# Nanobody design against a Hymenobacter core-binding domain protein

The nanobody covers a surface made of helices and adjoining loops, drawn from both ends of the target chain. The target is a core-binding (CB) domain-containing protein from Hymenobacter, and the sequence shown may be just one domain of it. All structures and effects on binding here are computed, not measured.

Target sequence: MLHTAAFTTWMLNQGYPPKTPRAYLRDIERAVARTGVALEPISVANTNQLLHRIDNESLARTRKQISNDKSAVNCYHEFRTGLALPGYKRRGAQLAAAV

Starting nanobody (VHH, 126 residues): QVQLVESGGGLVQAGDSLRLSCAASGRTSSINAMAWFRQAPGKEREFVAAINWYIDDTYYADSVRGRFTISKDNAKNTVNLRMNSLKSEDTAIYYCAAATRAITEERLGPGYFDYWGQGTQVTVSS

Backbone model:
Amino acid sequence: MLHTAAFTTWMLNQGYPPKTPRAYLRDIERAVARTGVALEPISVANTNQLLHRIDNESLARTRKQISNDKSAVNCYHEFRTGLALPGYKRRGAQLAAAV
Amino acid sequence: QVQLVESGGGLVQAGDSLRLSCAASGRTSSINAMAWFRQAPGKEREFVAAINWYIDDTYYADSVRGRFTISKDNAKNTVNLRMNSLKSEDTAIYYCAAATRAITEERLGPGYFDYWGQGTQVTVSS
């Protein structure tokens, strides 16, 4: 089960726009339901499996939809583990909390 | 910049309890985890206990599991360490540390913590 309230609070404290946490959670929940790949318990293996399944949806989904889902999943992984997976860069966040 | 100030250290007898507190100030919204480390004379600084800030996961060194309890008060930006059943081996300077990223059971080394307090002495006499 996703840590939805904690993820929301963390994202706001990281400088993400106010509506972004809800949009990311929606994207993650739909991706989990669509692929059948659980993101919790969190692990590099589970996250990479979900990301791989999302990448393989190119016949059914636009490149932008795939990119949005991957950004949401990677953001949640960073929230949970403190690590950005290789190749991930934050989108939409202004890191105002970082001095 | 985050500043950490420990309190609650002192001299106690073996078997006693003691409570350490750590107050964070400055850019505290950047804190994602807090921890206690300790360093005895002639030894390396070692992990004691940690807590993630948003999801309440806790981690303990094997040597303190069951005796020490880490807790937090997010509203006051504090972390506490309640130390029960103290032993002479617990004698050390205890340091509060804070991380700007979440921690996991594989990432509890001092290098994962960005801010450090000055330390508070705990001495347990037999």

Numbering is sequential along each chain and follows no antibody scheme. Each round makes one or more mutations in the baseline, meaning the best binder so far.

Round 1. The mutations are R27K/N32D/R107K. In the binder's CDR1, R27 rests against target V99 and N32 grazes target W10, while R107 in CDR3 lies against target L83. Together the changes are predicted to make the nanobody bind far worse, and they are dropped. The variant cannot be placed on the target with confidence. Both lysines keep a positive charge, so the cause may be the loss of arginine's shape or the new acid near W10, but the effects cannot be separated.

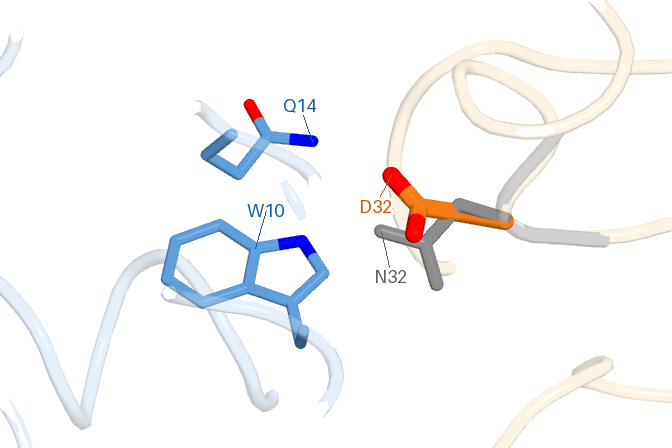
N32D is laid onto the baseline's pose near target W10 and Q14, with the old side chain gray, the new one orange and target residues blue. These views use one predicted model apiece and draw its polar contacts as dashes; a bond that most other predictions lack is treated as absent in the text.

Round 2. R101K changes a CDR3 arginine that sits against target G82. Predicted affinity is about level with the baseline, which stays as it is. The lysine only brushes G82, which suggests that arginine's closer fit there adds little and that either long, positive side chain will serve.

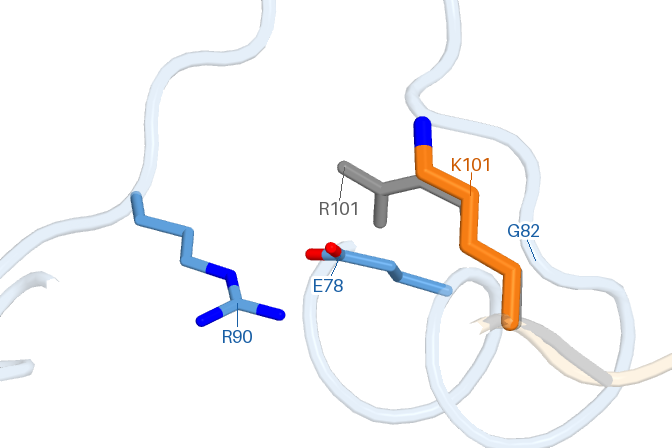
R101K is shown with target E78, G82 and R90.

Round 3. R101E reverses the charge of the same arginine beside target G82. With it applied, binding is expected to be greatly reduced, and the mutation is discarded. No reliable bound arrangement emerges. Since lysine is tolerated, the negative charge or shorter reach of glutamate is the likely problem, perhaps through repulsion from nearby target E78.

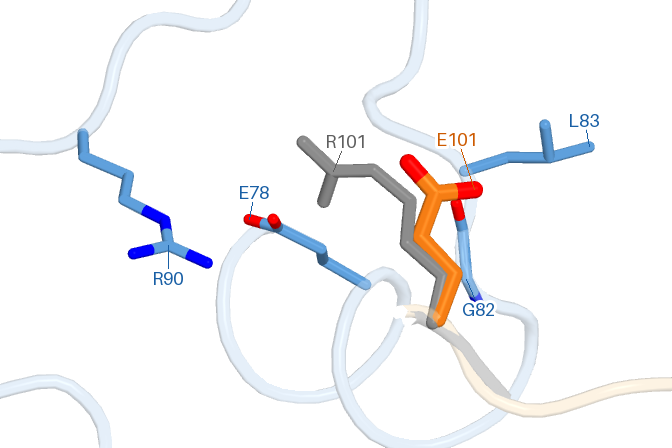
R101E is laid onto the baseline's pose with target E78, G82, L83 and R90.

Round 4. R107D puts a short acid in place of the CDR3 arginine that leans on target L83. The change makes the modelled binding far worse, so it is not kept. The complex is too uncertain to show new contacts. Aspartate alters both length and charge, and a negative charge may be unwelcome in this part of the loop.

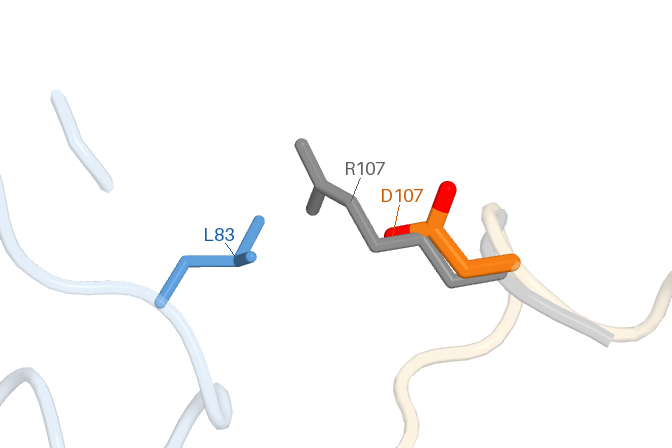
R107D is shown with target L83.

Round 5. A102L enlarges a CDR3 alanine whose contact is target T81. Predicted affinity falls far below the baseline, and alanine stays. The leucine variant finds no convincing position on the target. A plausible reading is that the loop lies close to the end of the target helix here, leaving room for a methyl group and little more.

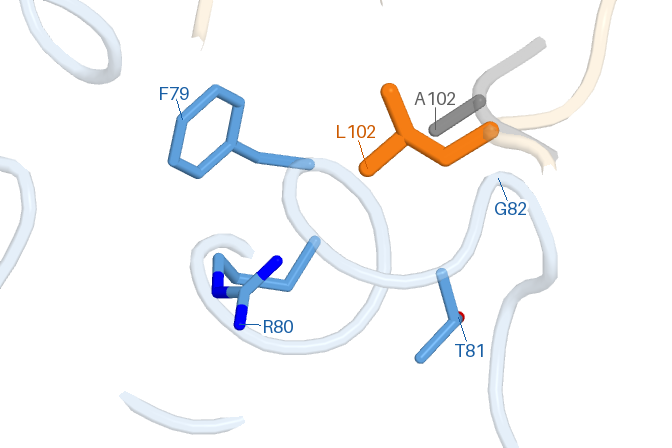
A102L is shown with target F79, R80, T81 and G82.

Round 6. I55S places a small polar residue in CDR2, where isoleucine nestles against target H3 and R80. With serine in place, computed binding is sharply reduced, and the baseline is unchanged. There is no dependable model of the new interface. Histidine's ring and the carbon stem of arginine both offer surface for nonpolar packing, which serine is probably too small and polar to use.

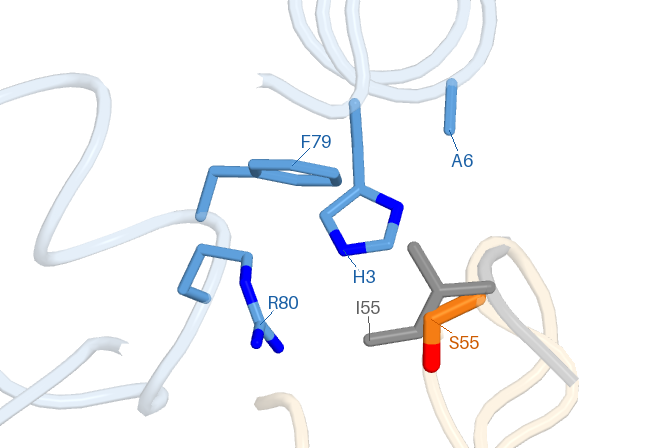
I55S is laid onto the baseline's pose with target H3, A6, F79 and R80.

Round 7. I55L swaps the same isoleucine, against target H3 and R80, for its isomer. This is predicted to make the nanobody bind far worse, and it is set aside. The variant's placement is again uncertain. Leucine matches isoleucine in size and nonpolar character but branches one carbon farther from the backbone, so the site appears to be sensitive to shape.

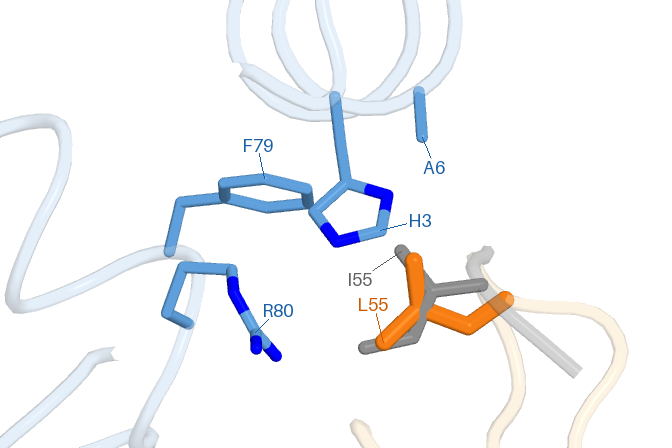
I55L is shown with target H3, A6, F79 and R80.

Round 8. A102V adds two methyl groups to the binder alanine that meets target T81. Expected affinity is diminished relative to the baseline, so A102 remains. The model gives no trustworthy contacts for valine. The loss is smaller than with leucine, consistent with a tight space where the penalty grows with side-chain size.

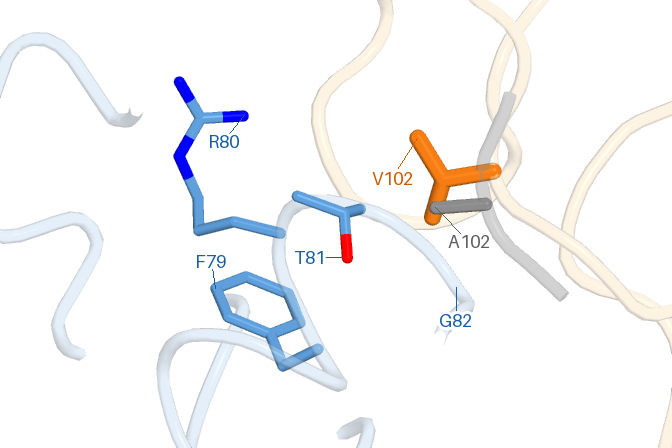
A102V is shown with target F79, R80, T81 and G82.

Round 9. R107P introduces proline at the CDR3 arginine next to target L83. With it applied, predicted binding is reduced, and the mutation is not carried forward. How this variant sits on the target is unresolved. Proline restricts the backbone and removes its amide hydrogen, so a change in loop shape could matter as much as the missing arginine.

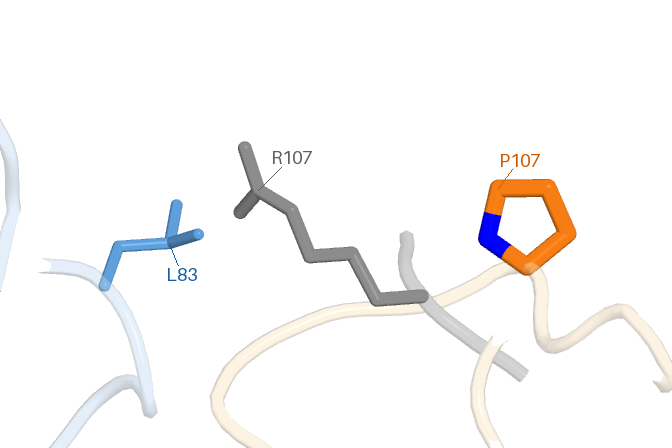
R107P is laid onto the baseline's pose with target L83.

Round 10. S29I replaces a CDR1 serine that only just reaches target N13. The mutation is predicted to make the nanobody bind better, and it enters the baseline. Isoleucine now packs against N13. The larger side chain probably fills a gap beside the target helix, showing how even a polar target residue can offer useful packing surface.

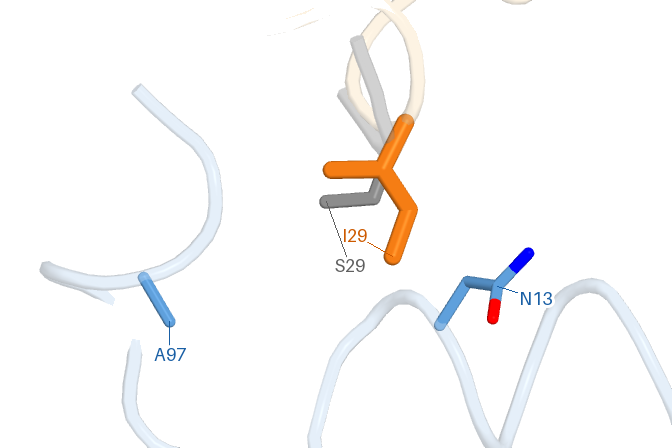
S29I is shown with target N13 and A97.

Round 11. I55V trims one carbon from the CDR2 isoleucine that contacts target H3 and R80. Computed affinity improves over the baseline, and V55 is carried forward with I29. Valine keeps both contacts and also meets target F79. Like isoleucine, and unlike leucine or serine, it branches at the beta carbon. That shape in a smaller form may let the loop settle closer to the target.

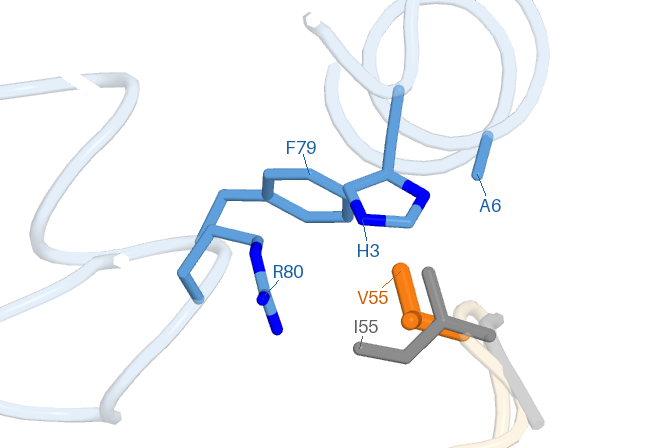
I55V is shown with target H3, A6, F79 and R80.

Round 12. The mutations are S30R/R101K/R107S. In the current baseline, binder S30 has no steady contact, R101 lies on target G82 and near the like charge of target R90, and R107 hydrogen bonds to the backbone of target T81. With all three applied, binding is expected to be enhanced, and the variant becomes the baseline. R30 reaches target V99, K101 keeps the G82 contact without the close approach to R90, and S107 has no lasting contact. Added packing and less repulsion may outweigh the lost hydrogen bond, though no single mutation can take the credit.

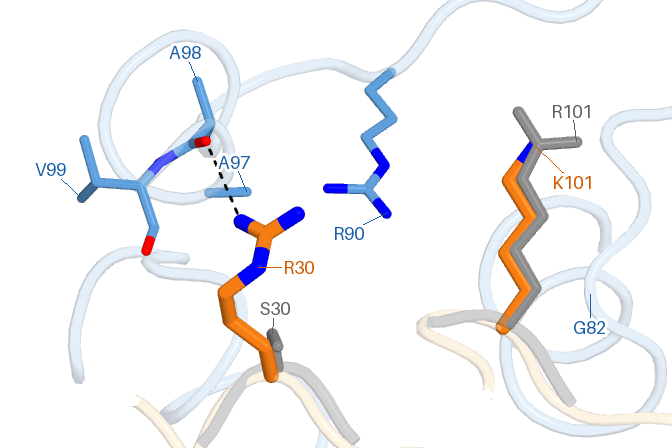
R101K and S30R are shown with target G82, R90, A97, A98 and V99.

Round 13. R27S/R30Y/V55S alters two binder loops. R27 hydrogen bonds to the backbone of target V99, R30 rests on that same residue, and V55 touches target H3, F79 and R80. The set makes the predicted binding far worse and is dropped. No credible complex is found. Serine at position 55 is also damaging alone in round 6, making it a likely contributor, while the cost of losing the two arginines remains unknown.

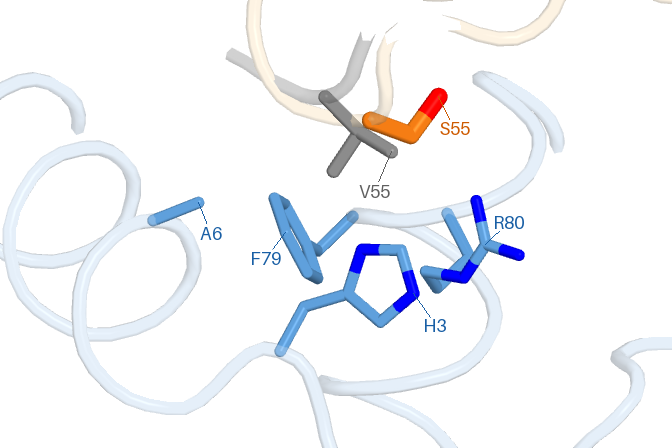
V55S is shown with target H3, A6, F79 and R80.

Round 14. Y54R replaces the CDR2 tyrosine that lies across target T9 and W10 and hydrogen bonds to target N13. Modelled affinity is greatly diminished against the baseline, so tyrosine stays. Contacts for the arginine cannot be assigned reliably. Arginine can donate hydrogen bonds, but its flexible, charged side chain is probably a poor substitute for a rigid aromatic ring on this helix face.

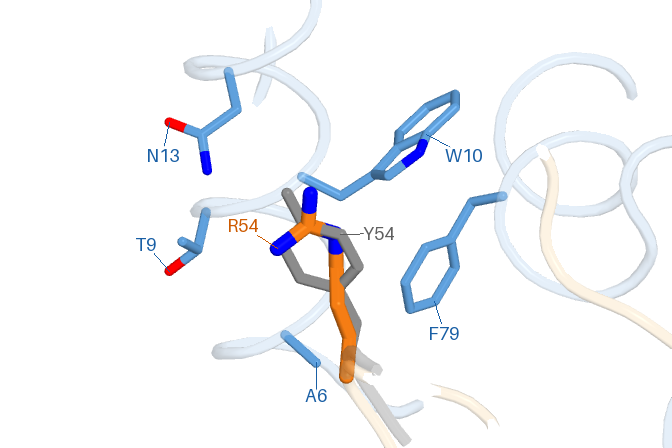
Y54R is laid onto the baseline's pose with target A6, T9, W10, N13 and F79.

Round 15. Y54P puts proline in place of that tyrosine, the partner of target T9, W10 and N13. With this change, binding is predicted to drop steeply, and the baseline holds. The variant has no well-defined position on the target. Proline lacks both the aromatic ring and the hydroxyl, and it may also distort CDR2. The losses with two such different replacements suggest that tyrosine's own contacts matter.

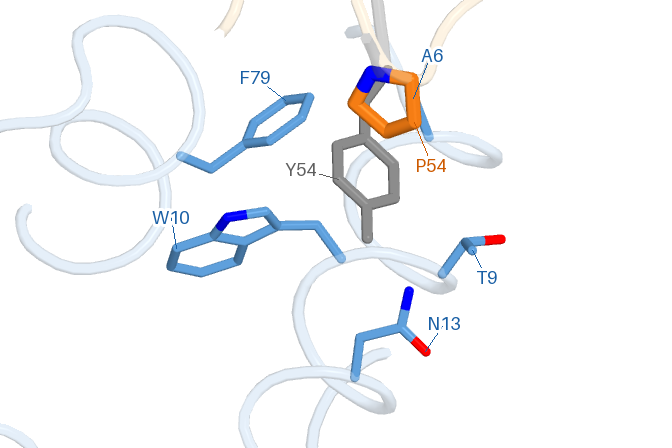
Y54P is shown with target A6, T9, W10, N13 and F79.

Round 16. The mutations are R27I/I29Q/Y54T. Beforehand, binder R27 bonds to the backbone of target V99, I29 sits against target N13, and Y54 engages target T9, W10 and N13. The combination is computed to make the nanobody bind far worse and is not kept. Its interface is too uncertain to describe. Given rounds 14 and 15, removing the tyrosine could be enough to account for this, but the CDR1 changes may contribute too.

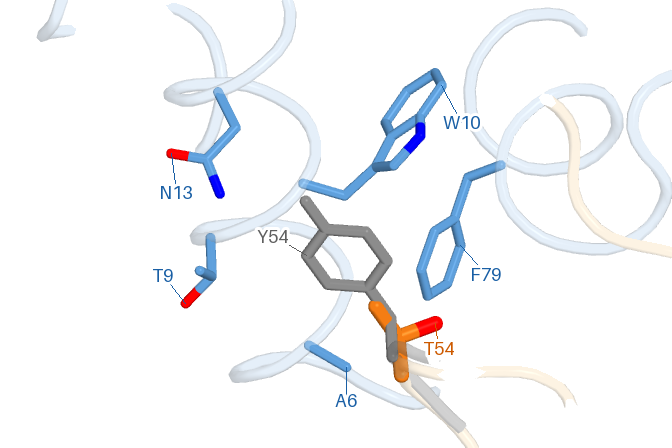
Y54T is laid onto the baseline's pose with target A6, T9, W10, N13 and F79.

Round 17. R30S/V55I/K101R returns three binder positions to their starting residues. In the baseline, R30 contacts target V99, V55 contacts target H3, F79 and R80, and K101 contacts target G82. Predicted affinity is lower than the baseline's, so the reversions are discarded. S30 loses hold of V99, I55 keeps H3 and R80 but loses F79, and R101 still meets G82. The two missing contacts offer a likely explanation, and the valine's advantage agrees with round 11.

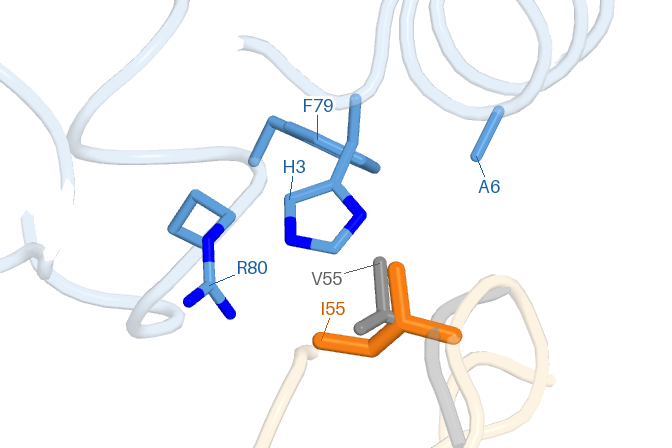
V55I is shown with target H3, A6, F79 and R80.

Round 18. G111S gives a side chain to a CDR3 glycine that has no consistent contact with the target. With it applied, modelled binding is roughly maintained, and the baseline keeps glycine. Serine makes no steady contact either, which may be why it is tolerated. Elsewhere, binder Y54 gains a contact with target F79, without any clear benefit.

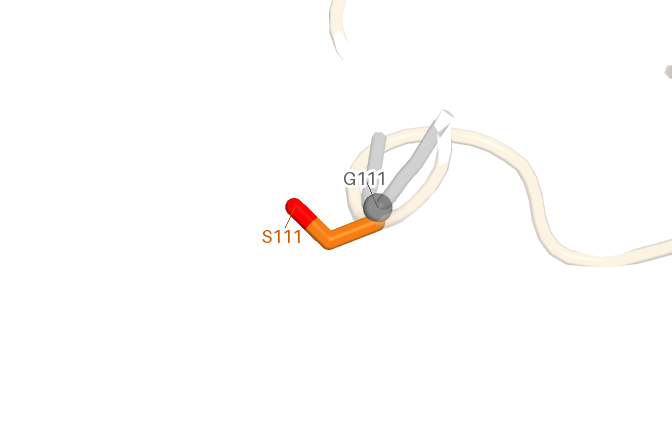
G111S is shown, with no target residue close enough to be drawn.

Round 19. D57Q substitutes a neutral amide for the CDR2 aspartate that forms a salt bridge with target R80. The mutation is predicted to make the nanobody bind far worse, and aspartate stays. The variant cannot be positioned reliably. Glutamine can hydrogen bond, but it is longer and uncharged, so the loss of the charge pair is the probable cause.

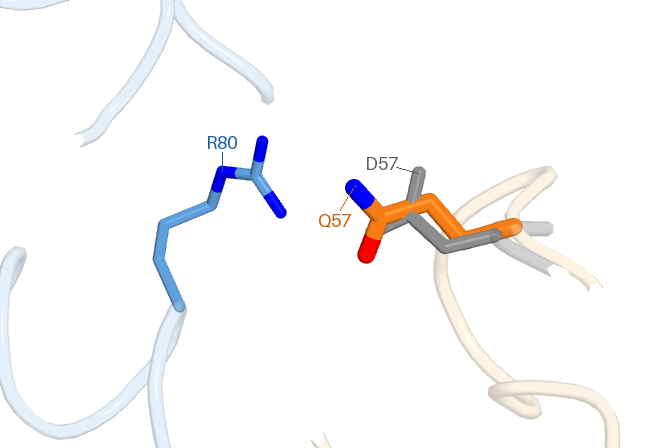
D57Q is shown with target R80.

The best design overall is the baseline from round 12, which carries S29I/S30R/I55V/R101K/R107S. It is predicted to bind far better than the starting nanobody, and its interface is modelled with confidence.

Final sequence: QVQLVESGGGLVQAGDSLRLSCAASGRTIRINAMAWFRQAPGKEREFVAAINWYVDDTYYADSVRGRFTISKDNAKNTVNLRMNSLKSEDTAIYYCAAATKAITEESLGPGYFDYWGQGTQVTVSS

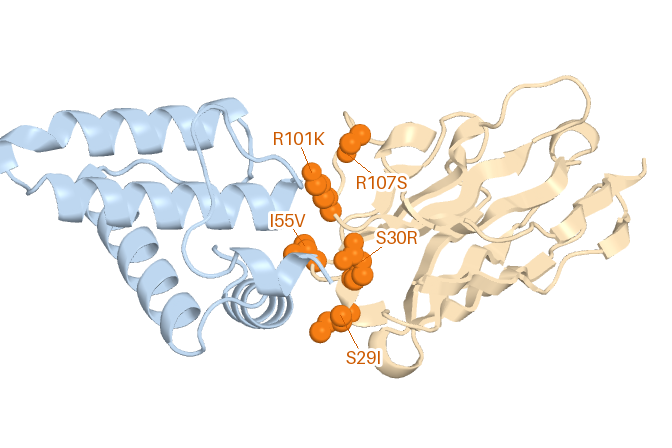
The whole final complex is shown with the target pale blue, the binder pale orange and the side chains that differ from the start as orange spheres.

The predictions favor a binder anchored by CDR2. They call for tyrosine at position 54 to cover target T9 and W10 and hydrogen bond to N13, and aspartate at 57 to pair with target R80. Position 55 suits a compact, nonpolar, beta-branched side chain against target H3, F79 and R80, with valine the best of those tried.

In CDR1, the models favor isoleucine at 29 against target N13. The best design also has arginines at 27 and 30 engaging target V99, and N32 hydrogen bonding to target W10, although none of these three is tested alone. In CDR3, A102 and T104 lie against target T81, and the preferences are for a small side chain at 102 and a positive one at 101 beside target G82. Position 107 can be serine, at least alongside R30 and K101.

The changes to avoid, by these predictions, are replacing the binder's Y54, neutralizing D57, putting serine or leucine at 55, adding bulk at 102, placing an acid at 101 or 107, and introducing proline at 107.